Target, a heavy-metal-associated domain-containing protein from Eubacteriales: MPKESAYFDVSNLTDKHDLKKIKKELDTFPGVNSVSVNPARHSVAVDFDSSGVSQTQLCSRLEKLGYQVTASRLEEHVM

Starting antibody Fv: VH: QVQLQQSGPDVVRPGVSVKISCKGSGYTFTSYSTHWVKQSHAKSLEWIGVIVPRKGKIKYNQKFKGKAAITVDKSSSTAYLELARLTSEDSAIYYCASAHYNDWDAYWGQGTSVTVSS VL: DIVLTQSPATLSVTPGDSVSLSCRASQTVSNFLHWYQQKSHESPRLLIKYATELESGIPSRFSGSGSGTDFTLSINSVETEDFGMYFCQQNYDGTLTFGAGTKLELK

A model of the two together, with the target as the first chain:
């Protein structure tokens, strides 16, 4: 089951500019299906297919963009 | 046990197209992306693109947009690379490779030689 | 466009020598750097994944090190079966790029 969701807690996620930037950058991976950014909850959620991106790649890209990822979790979907 | 079997060599005239097949076995085809790679006479490796078969999402190297078309037939576990309007610059060995991004399992086909001659 | 620069282009060695092959990335690729061996008339074979992880079935004389932009493939006590081309490859930015390769040949 390669369909998964990754949830990232991001301590310095503050505004709407973050939403557009993160979504644009993470959508460049072939396995990303959708990106949800919630600045109020300091969270980023990514639905993805592990045949075309990994959780560690998503985390590394957030960190390269200057975001501080304080926690992450993975959820496998039965779809 | 994992095997990617590619179609045989092609010798073609300039200006026509060629379609290369890559049949995967020994793994769940829809759980791996399929990549295409060109290896020219200088032995350099150039990534052409990838298809993620579950959603059909395709990403191309900009250099190959308009030259290459990647498709998949999930029912036969087969990926295809079509190369259009061939010139001598397209003469190369073309590989398919399957990959999974969690552990970077990468398996390669045997390669398909394409020769463009007038 | 992440460029991978491999050096040297050619290494001429005697079996038993230990060697190091360099791959330098034009920008960080974190640990998303992999090493392949390609012998004459064969497909590439994965040796090292994620910069340092030895692929199953690969001899322990191969090892990888580095992160970010500077990476090294090391072969401790080269054997005659090790001659061929060695490529680094990144998958950090949603694309794949390869280095031009290092040829390991008999001196």
């Amino acid at each position: 089951m390669p369909k998964e969701s990754a949830y990232f807690d991001v301590s310095n996620l503050t505004d709407k500019h973050d939403l557009k930037k993160i979504k644009k950058e993470l959508d460049t991976f072939p396995g990303v299906n959708s990106v949800s950014v919630n600045p109020a909850r300091h969270s980023v959620a990514v639905d993805f297919d592990s045949s075309g991106v990994s959780q560690t790649q998503l985390c590394s890209r957030l960190e390269k963009l200057g975001y501080q990822v304080t926690a992450s979790r993975l959820e496998e979907h039965v779809m | 046990q994992v095997q990617l079997q590619q179609s045989g060599p092609d010798v073609v005239r300039p200006g026509v197209s060629v379609k290369i097949s890559c049949k995967g076995s020994g793994y769940t085809f829809t759980s791996y992306s399929t990549h295409w790679v060109k290896q020219s006479h200088a032995k350099s490796l150039e990534w052409i693109g990838v298809i993620v078969p579950r959603k059909g999402k395709i990403k191309y190297n900009q250099k190959f947009k308009g030259k290459a078309a990647i498709t998949v037939d999930k029912s036969s576990s087969t990926a295809y690379l079509e190369l259009a309007r061939l010139t001598s610059e397209d003469s190369a060995i073309y590989y398919c490779a399957s990959a999974h991004y969690n552990d970077w399992d990468a398996y390669w086909g045997q390669g398909t030689s394409v020769t463009v001659s007038s | 466009d992440i460029v991978l620069t491999q050096s040297p282009a050619t290494l001429s060695v005697t079996p038993g020598d230990s060697v190091s092959l360099s791959c330098r990335a034009s920008q960080t690729v974190s640990n998303f750097l992999h090493w392949y061996q390609q012998k004459s008339h064969e497909s590439p074979r994965l040796l090292i994944k994620y910069a340092t992880e030895l692929e199953s079935g690969i001899p322990s004389r191969f090892s990888g090190s580095g992160s970010g932009t500077d990476f090294t493939l090391s072969i401790n006590s080269v054997e005659t079966e090790d001659f061929g081309m060695y490529f680094c490859q990144q998958n950090y930015d949603g694309t794949l790029t390869f280095g031009a390769g290092t040829k390991l040949e008999l001196k």

The site centres on two target stretches, T28 to N33 and D49 to V53, which face VH, and a helix bearing Q57, R61 and K64, which faces VL. Numbering is sequential along each chain. Antibody residues carry a VH or VL prefix, and all others belong to the target. Every structure and binding outcome here is computed, and none is an experimental measurement.

Problem. VH R54 forms a salt bridge with D49 and rests against P2 and K3, while VH K59 hydrogen-bonds to the T28 backbone. What follows from VH R54→L with VH K59→Y?

Solution. Predicted affinity falls sharply, so the starting design remains the current lead. No reliable binding pose emerges. Leucine cannot keep the salt bridge, a plausible cause, but either substitution could be responsible.

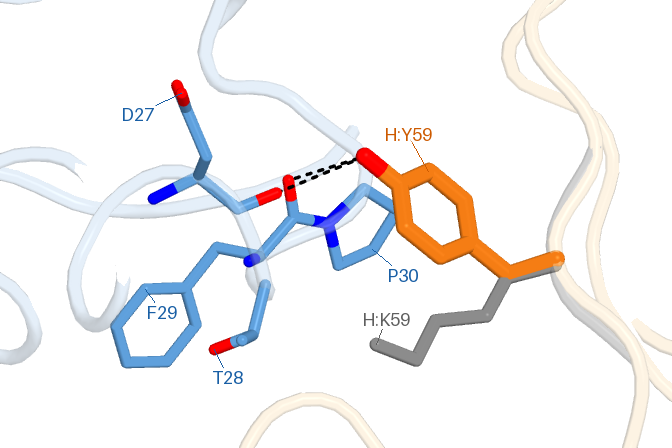
VH K59→Y near target D27 to P30, with the old side chain gray, the new one orange and the target blue. Only one of the repeated predictions is pictured each time, with dashes for its possible hydrogen bonds; the text counts only contacts that most of the models share.

Problem. VL G94 only grazes T28, F29 and P30. What does VL G94→P do?

Solution. The modelled interaction gets much stronger, and this design becomes the current lead. Proline nestles against T28 and F29, and neighbouring VL D93 gains a salt bridge with R61. VH K55 no longer sits near the like-charged K3, while VL T28 loses touch with K64. Proline probably both adds nonpolar contact and stiffens CDR-L3 in a useful shape.

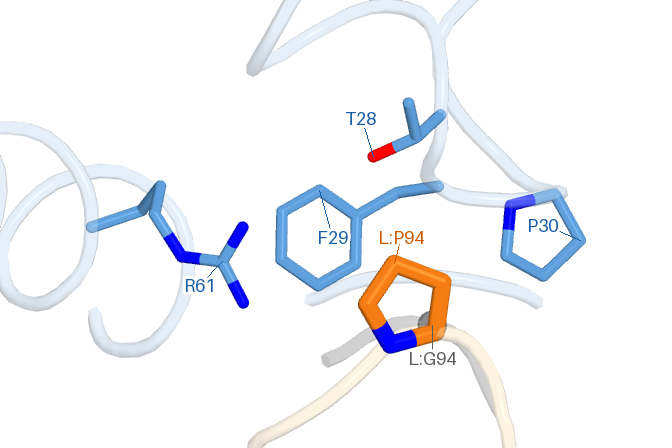
VL G94→P with target T28, F29, P30 and R61.

Problem. In CDR-H3, VH A99 brushes S51, and VH N102 lightly meets E4, S50 and S54. How do VH A99→I and VH N102→K fare?

Solution. Predicted affinity rises, and both are carried forward. The lysine forms salt bridges with E4 and E76 and a backbone-to-backbone hydrogen bond with S50, while VL F32 gains contact with S60. The isoleucine still only brushes S51, so charge pairing is the likelier explanation, though it is not tested alone.

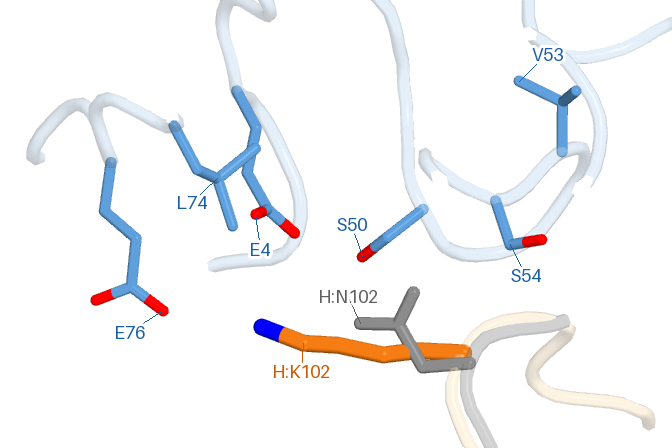
VH N102→K with target E4, S50, S54 and E76.

Problem. VH K55 lies against N33, whereas VH T34, VH A106 and VL V29 have no lasting target contact. What comes of VH T34→S, VH K55→N, VH A106→D and VL V29→I?

Solution. The modelled interaction gets stronger, and all four join the current lead. The asparagine hydrogen-bonds to N33 and the P30 backbone, and VH K102 settles against S50. A neutral amide seems to suit this polar loop edge, although the other three substitutions, still out of contact, may act indirectly.

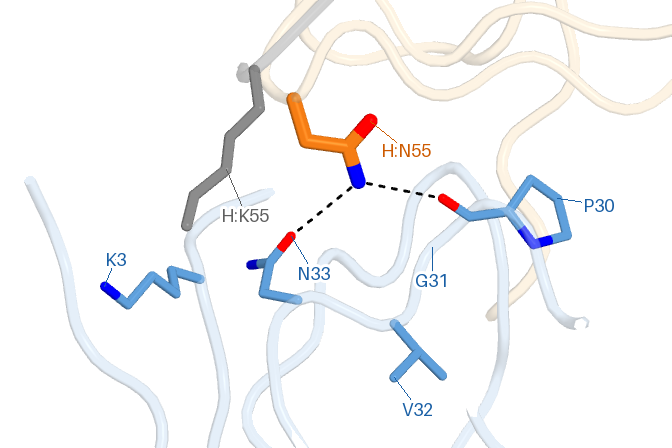
VH K55→N with target K3 and P30 to N33.

Problem. VL N91 hydrogen-bonds to Q57 through its backbone. What is the effect of VL N91→S?

Solution. Predicted affinity is about the same, and the current lead stays. Serine keeps the bond, presumably because a main-chain contact asks little of the side chain.

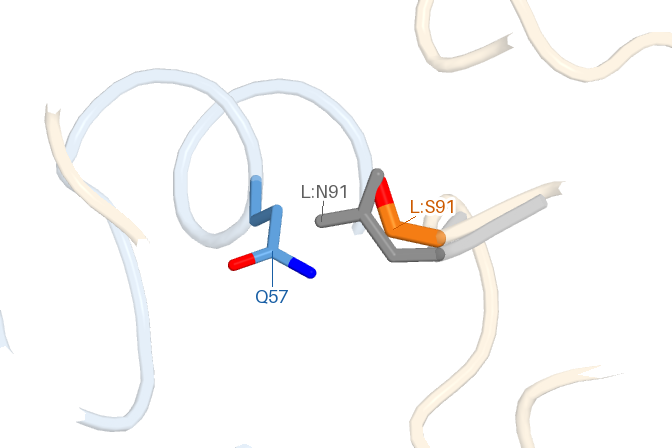
VL N91→S with target Q57.

Problem. VH N55 hydrogen-bonds to P30 and N33, and VL D93 pairs with R61. What happens with VH N55→T and VL D93→Q?

Solution. The modelled interaction gets weaker, and neither is kept. Threonine merely skims N33 and D49, as glutamine does F29 and R61. New contacts with S51 from VH S33 and VH Y101 apparently cannot make up for the lost salt bridge and hydrogen bonds, whose separate costs are unknown.

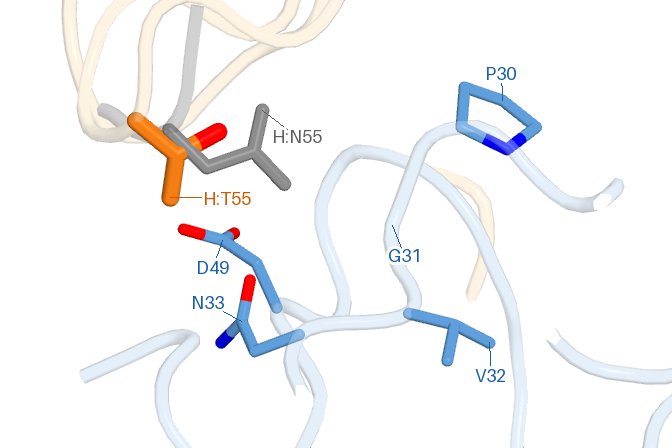
VH N55→T with target P30 to N33 and D49.

Problem. VH V52 rests on P30 and D49. Hydrogen bonds link VH N55 to P30 and N33, VL Q27 to K64, and the VL N91 backbone to Q57. What do VH V52→I, VH N55→G, VL Q27→L and VL N91→M do together?

Solution. Predicted affinity hardly moves, and the current lead stands. Isoleucine keeps valine's contacts, and methionine retains the backbone bond while leaning on Q57. Glycine and leucine lose steady contact. Either the lost hydrogen bonds are worth little or the other changes offset them.

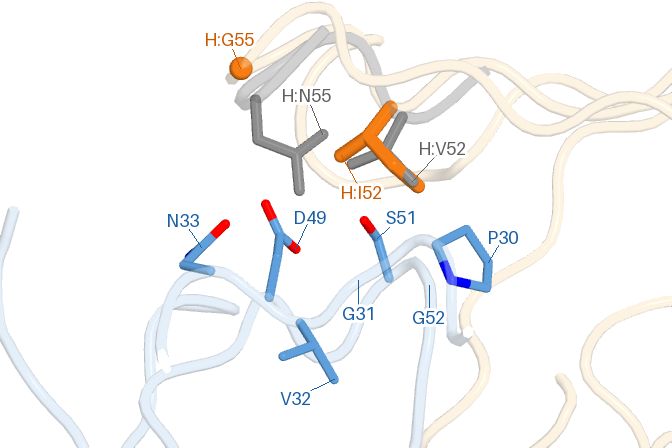
VH V52→I and VH N55→G with target P30, N33, D49 and S51.

Problem. VH N55 bonds to P30 and N33, while VH D105 has no stable target contact. How does a design with VH N55→R and VH D105→E compare?

Solution. The modelled interaction is essentially unchanged, so neither is adopted. Arginine gives up the P30 bond but lies along N33 and hydrogen-bonds to it, which may compensate. The glutamate stays out of contact, and VH K102 loses its packing against S50.

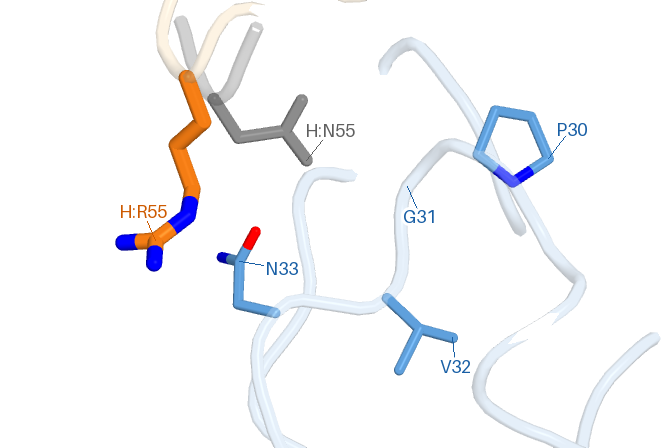
VH N55→R with target P30 to N33.

Problem. VH V52 touches P30 and D49, VH I99 grazes S51, VH H100 hydrogen-bonds to S50 and lies against S50 and S51, and VL N91 bonds to Q57. What results from VH V52→I, VH I99→L, VH H100→N and VL N91→I?

Solution. Predicted affinity stays roughly level, leaving the current lead in place. Three replacements preserve their contacts, but asparagine scarcely reaches S50 and S51, and VH K102 stops packing against S50. New packing of VH S33 with S51 and VH K59 with P30 may balance this.

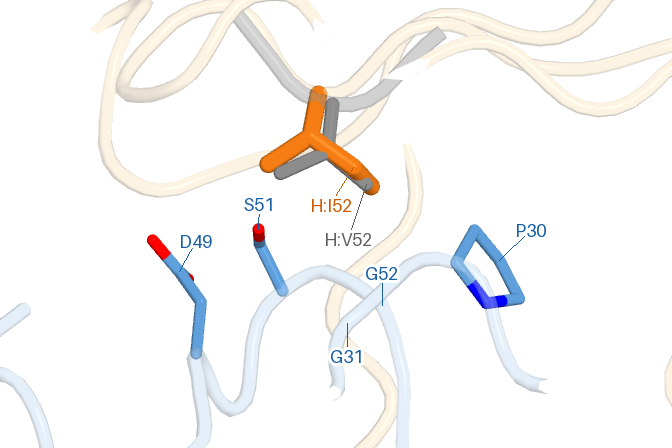
VH V52→I with target P30, G31, D49, S51 and G52.

Problem. VH Y32 skims S51, VH N55 bonds to P30 and N33, and VL P94 sits on T28 and F29. VH Y101 shares a backbone bond with S50 and covers S51 to V53 and Q57. What about VH Y32→R, VH N55→W, VH Y101→F and VL P94→I?

Solution. The modelled interaction gets much weaker, and the design is dropped. Tryptophan trades both hydrogen bonds for packing across G31 to N33, F48 and D49, while the other replacements keep their contacts. VH V52 loses D49, and VL Q27 loses K64. Tryptophan's bulk or the loss of proline's rigidity may be responsible, but neither is isolated.

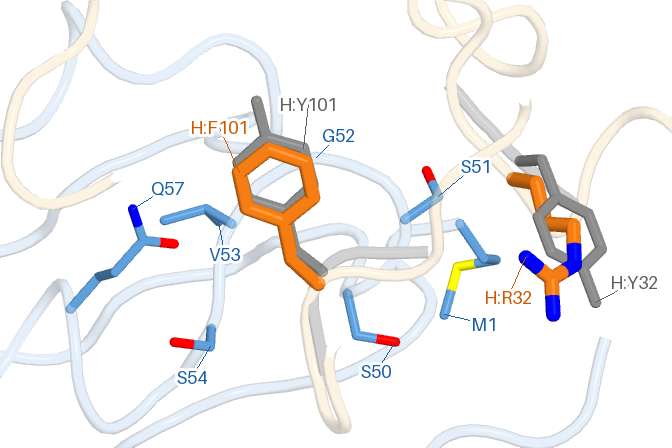
VH Y101→F and VH Y32→R with target M1, S50 to S54 and Q57.

Problem. VH S31 brushes S51, VH S33 hydrogen-bonds to the S51 backbone, and VH R54 pairs with D49 and touches M1. VH Y101 spans S50 to V53 and Q57. How do VH S31→D, VH S33→Y, VH R54→D and VH Y101→S fare?

Solution. Predicted affinity falls steeply, and none is kept. VH D31 pairs with K3, VH Y33 hydrogen-bonds to D49 and contacts both loops, and VH S101 bonds to S51 and G52 but misses Q57. Meanwhile VH D54 disengages, VH V52 leaves P30 and D49, and VH N55 loses its P30 bond. Charge reversal near D49 and crowding by tyrosine plausibly displace CDR-H2, outweighing the new bonds.

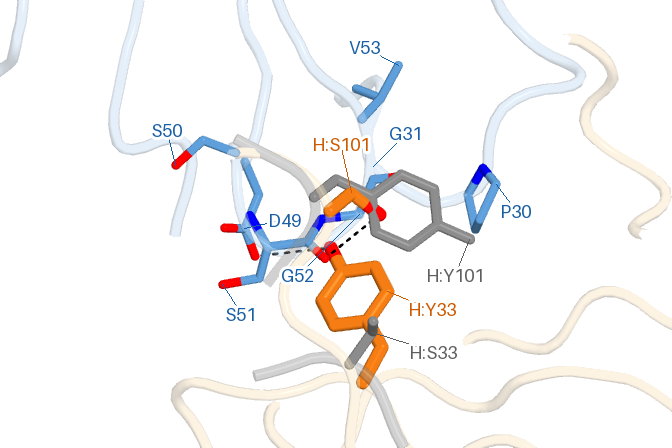
VH Y101→S and VH S33→Y with target P30, G31 and D49 to V53.

Problem. VH S33 bonds to S51, and VL F32 covers T56, Q57 and S60. VL Y92 rests on K64, and VL P94 on T28 and F29. What follows from VH S33→A, VL F32→P, VL Y92→D and VL P94→V?

Solution. Predicted affinity falls, so the current lead holds. Alanine loses the hydrogen bond, proline reaches only T56, and valine retains T28 and F29. Aspartate bonds to S60 and pairs with K64. Elsewhere VH K59 gains T28 and P30, but VH V52 loses D49 and VH H100 its S50 bond. Stripping two aromatic rings from the target helix may cost more than the new salt bridge returns.

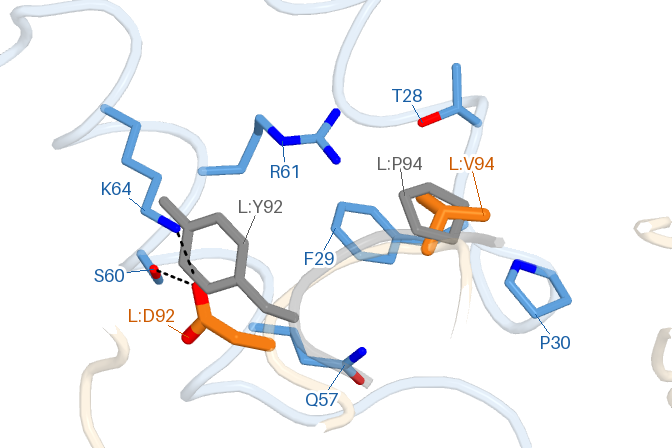
VL Y92→D and VL P94→V with target T28, F29, S60, R61 and K64.

Problem. VL N91 meets Q57 through a backbone hydrogen bond. What does VL N91→F do?

Solution. The modelled interaction is about as strong as before, and asparagine stays. Phenylalanine keeps the bond and adds packing against Q57, which seems to bring little net benefit.

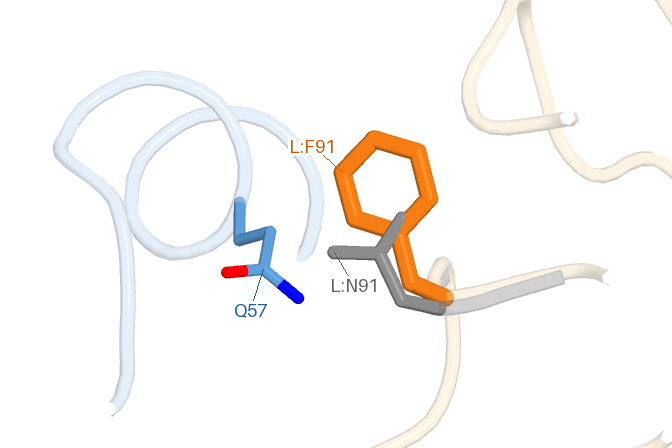
VL N91→F with target Q57.

Problem. VH N55 hydrogen-bonds to N33 and the P30 backbone. What is the effect of VH N55→D?

Solution. Predicted affinity falls, and the substitution is discarded. Aspartate keeps the N33 bond but cannot donate one to the P30 carbonyl. Since designs with glycine or arginine lose that bond without a net penalty, the likelier trouble is negative charge near the carbonyl and D49.

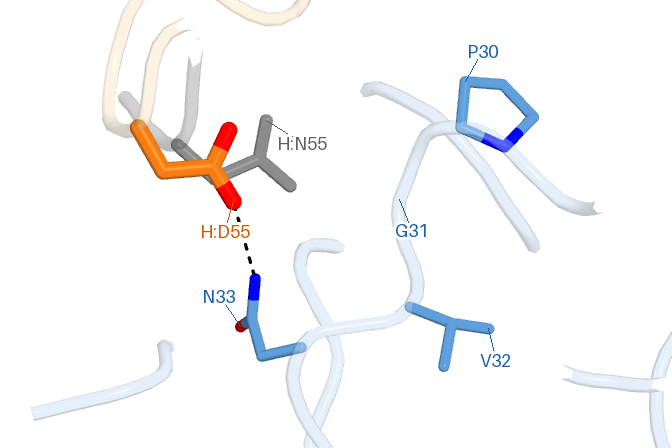
VH N55→D with target P30 to N33.

Problem. VH H100 bonds to S50 and touches S51, VL N91 bonds to Q57, and VH D105 and VL E53 lack steady contacts. What comes of VH H100→V, VH D105→E, VL E53→T and VL N91→D?

Solution. Predicted affinity is little changed, and the current lead is retained. Valine only grazes S50 and S51, aspartate adds a second hydrogen bond to Q57, and the other two remain unengaged. The loss and gain may cancel, or both may be small.

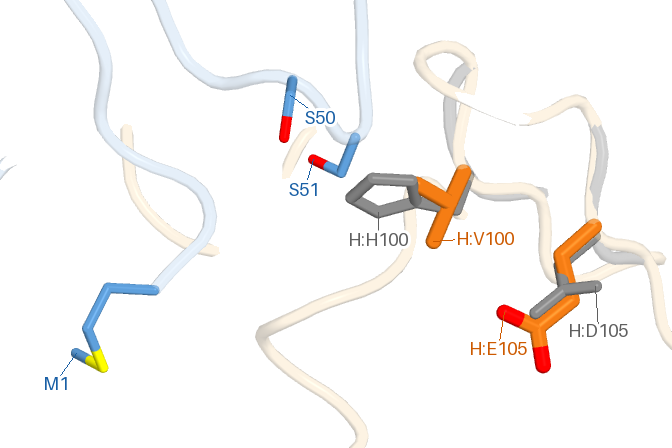
VH H100→V and VH D105→E with target M1, S50 and S51.

The best design overall carries VH T34→S, VH K55→N, VH A99→I, VH N102→K, VH A106→D, VL V29→I and VL G94→P. Its interface is confidently modelled, and its predicted affinity is far above that of the start.

Final design: VH: QVQLQQSGPDVVRPGVSVKISCKGSGYTFTSYSSHWVKQSHAKSLEWIGVIVPRNGKIKYNQKFKGKAAITVDKSSSTAYLELARLTSEDSAIYYCASIHYKDWDDYWGQGTSVTVSS VL: DIVLTQSPATLSVTPGDSVSLSCRASQTISNFLHWYQQKSHESPRLLIKYATELESGIPSRFSGSGSGTDFTLSINSVETEDFGMYFCQQNYDPTLTFGAGTKLELK

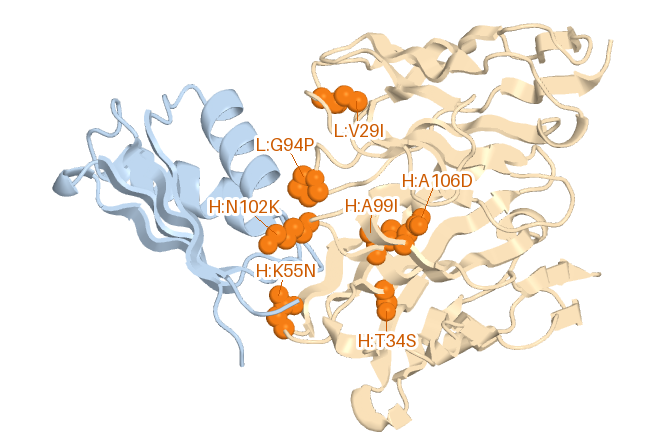
The final complex, with the target pale blue, the antibody pale orange and the substituted side chains as orange spheres.

The predictions most clearly favor proline at VL 94, against T28 and F29. With less certainty, since the evidence comes from combined substitutions, they favor complementary charges: VH R54 with D49, VH K102 with E4, and VL D93 with R61. On similar evidence they favor aromatic rings at VH 101 over S51 to V53 and at VL 32 and VL 92 along the helix, a small polar residue at VH 33, and valine or isoleucine at VH 52 against P30.

Asparagine suits VH 55, with arginine tolerated, while VL 91 bonds through its backbone and accepts varied side chains. The predictions disfavor aspartate at VH 55, and they suggest avoiding bulky rings at VH 33 or VH 55 and any replacement of VH R54 or VL P94.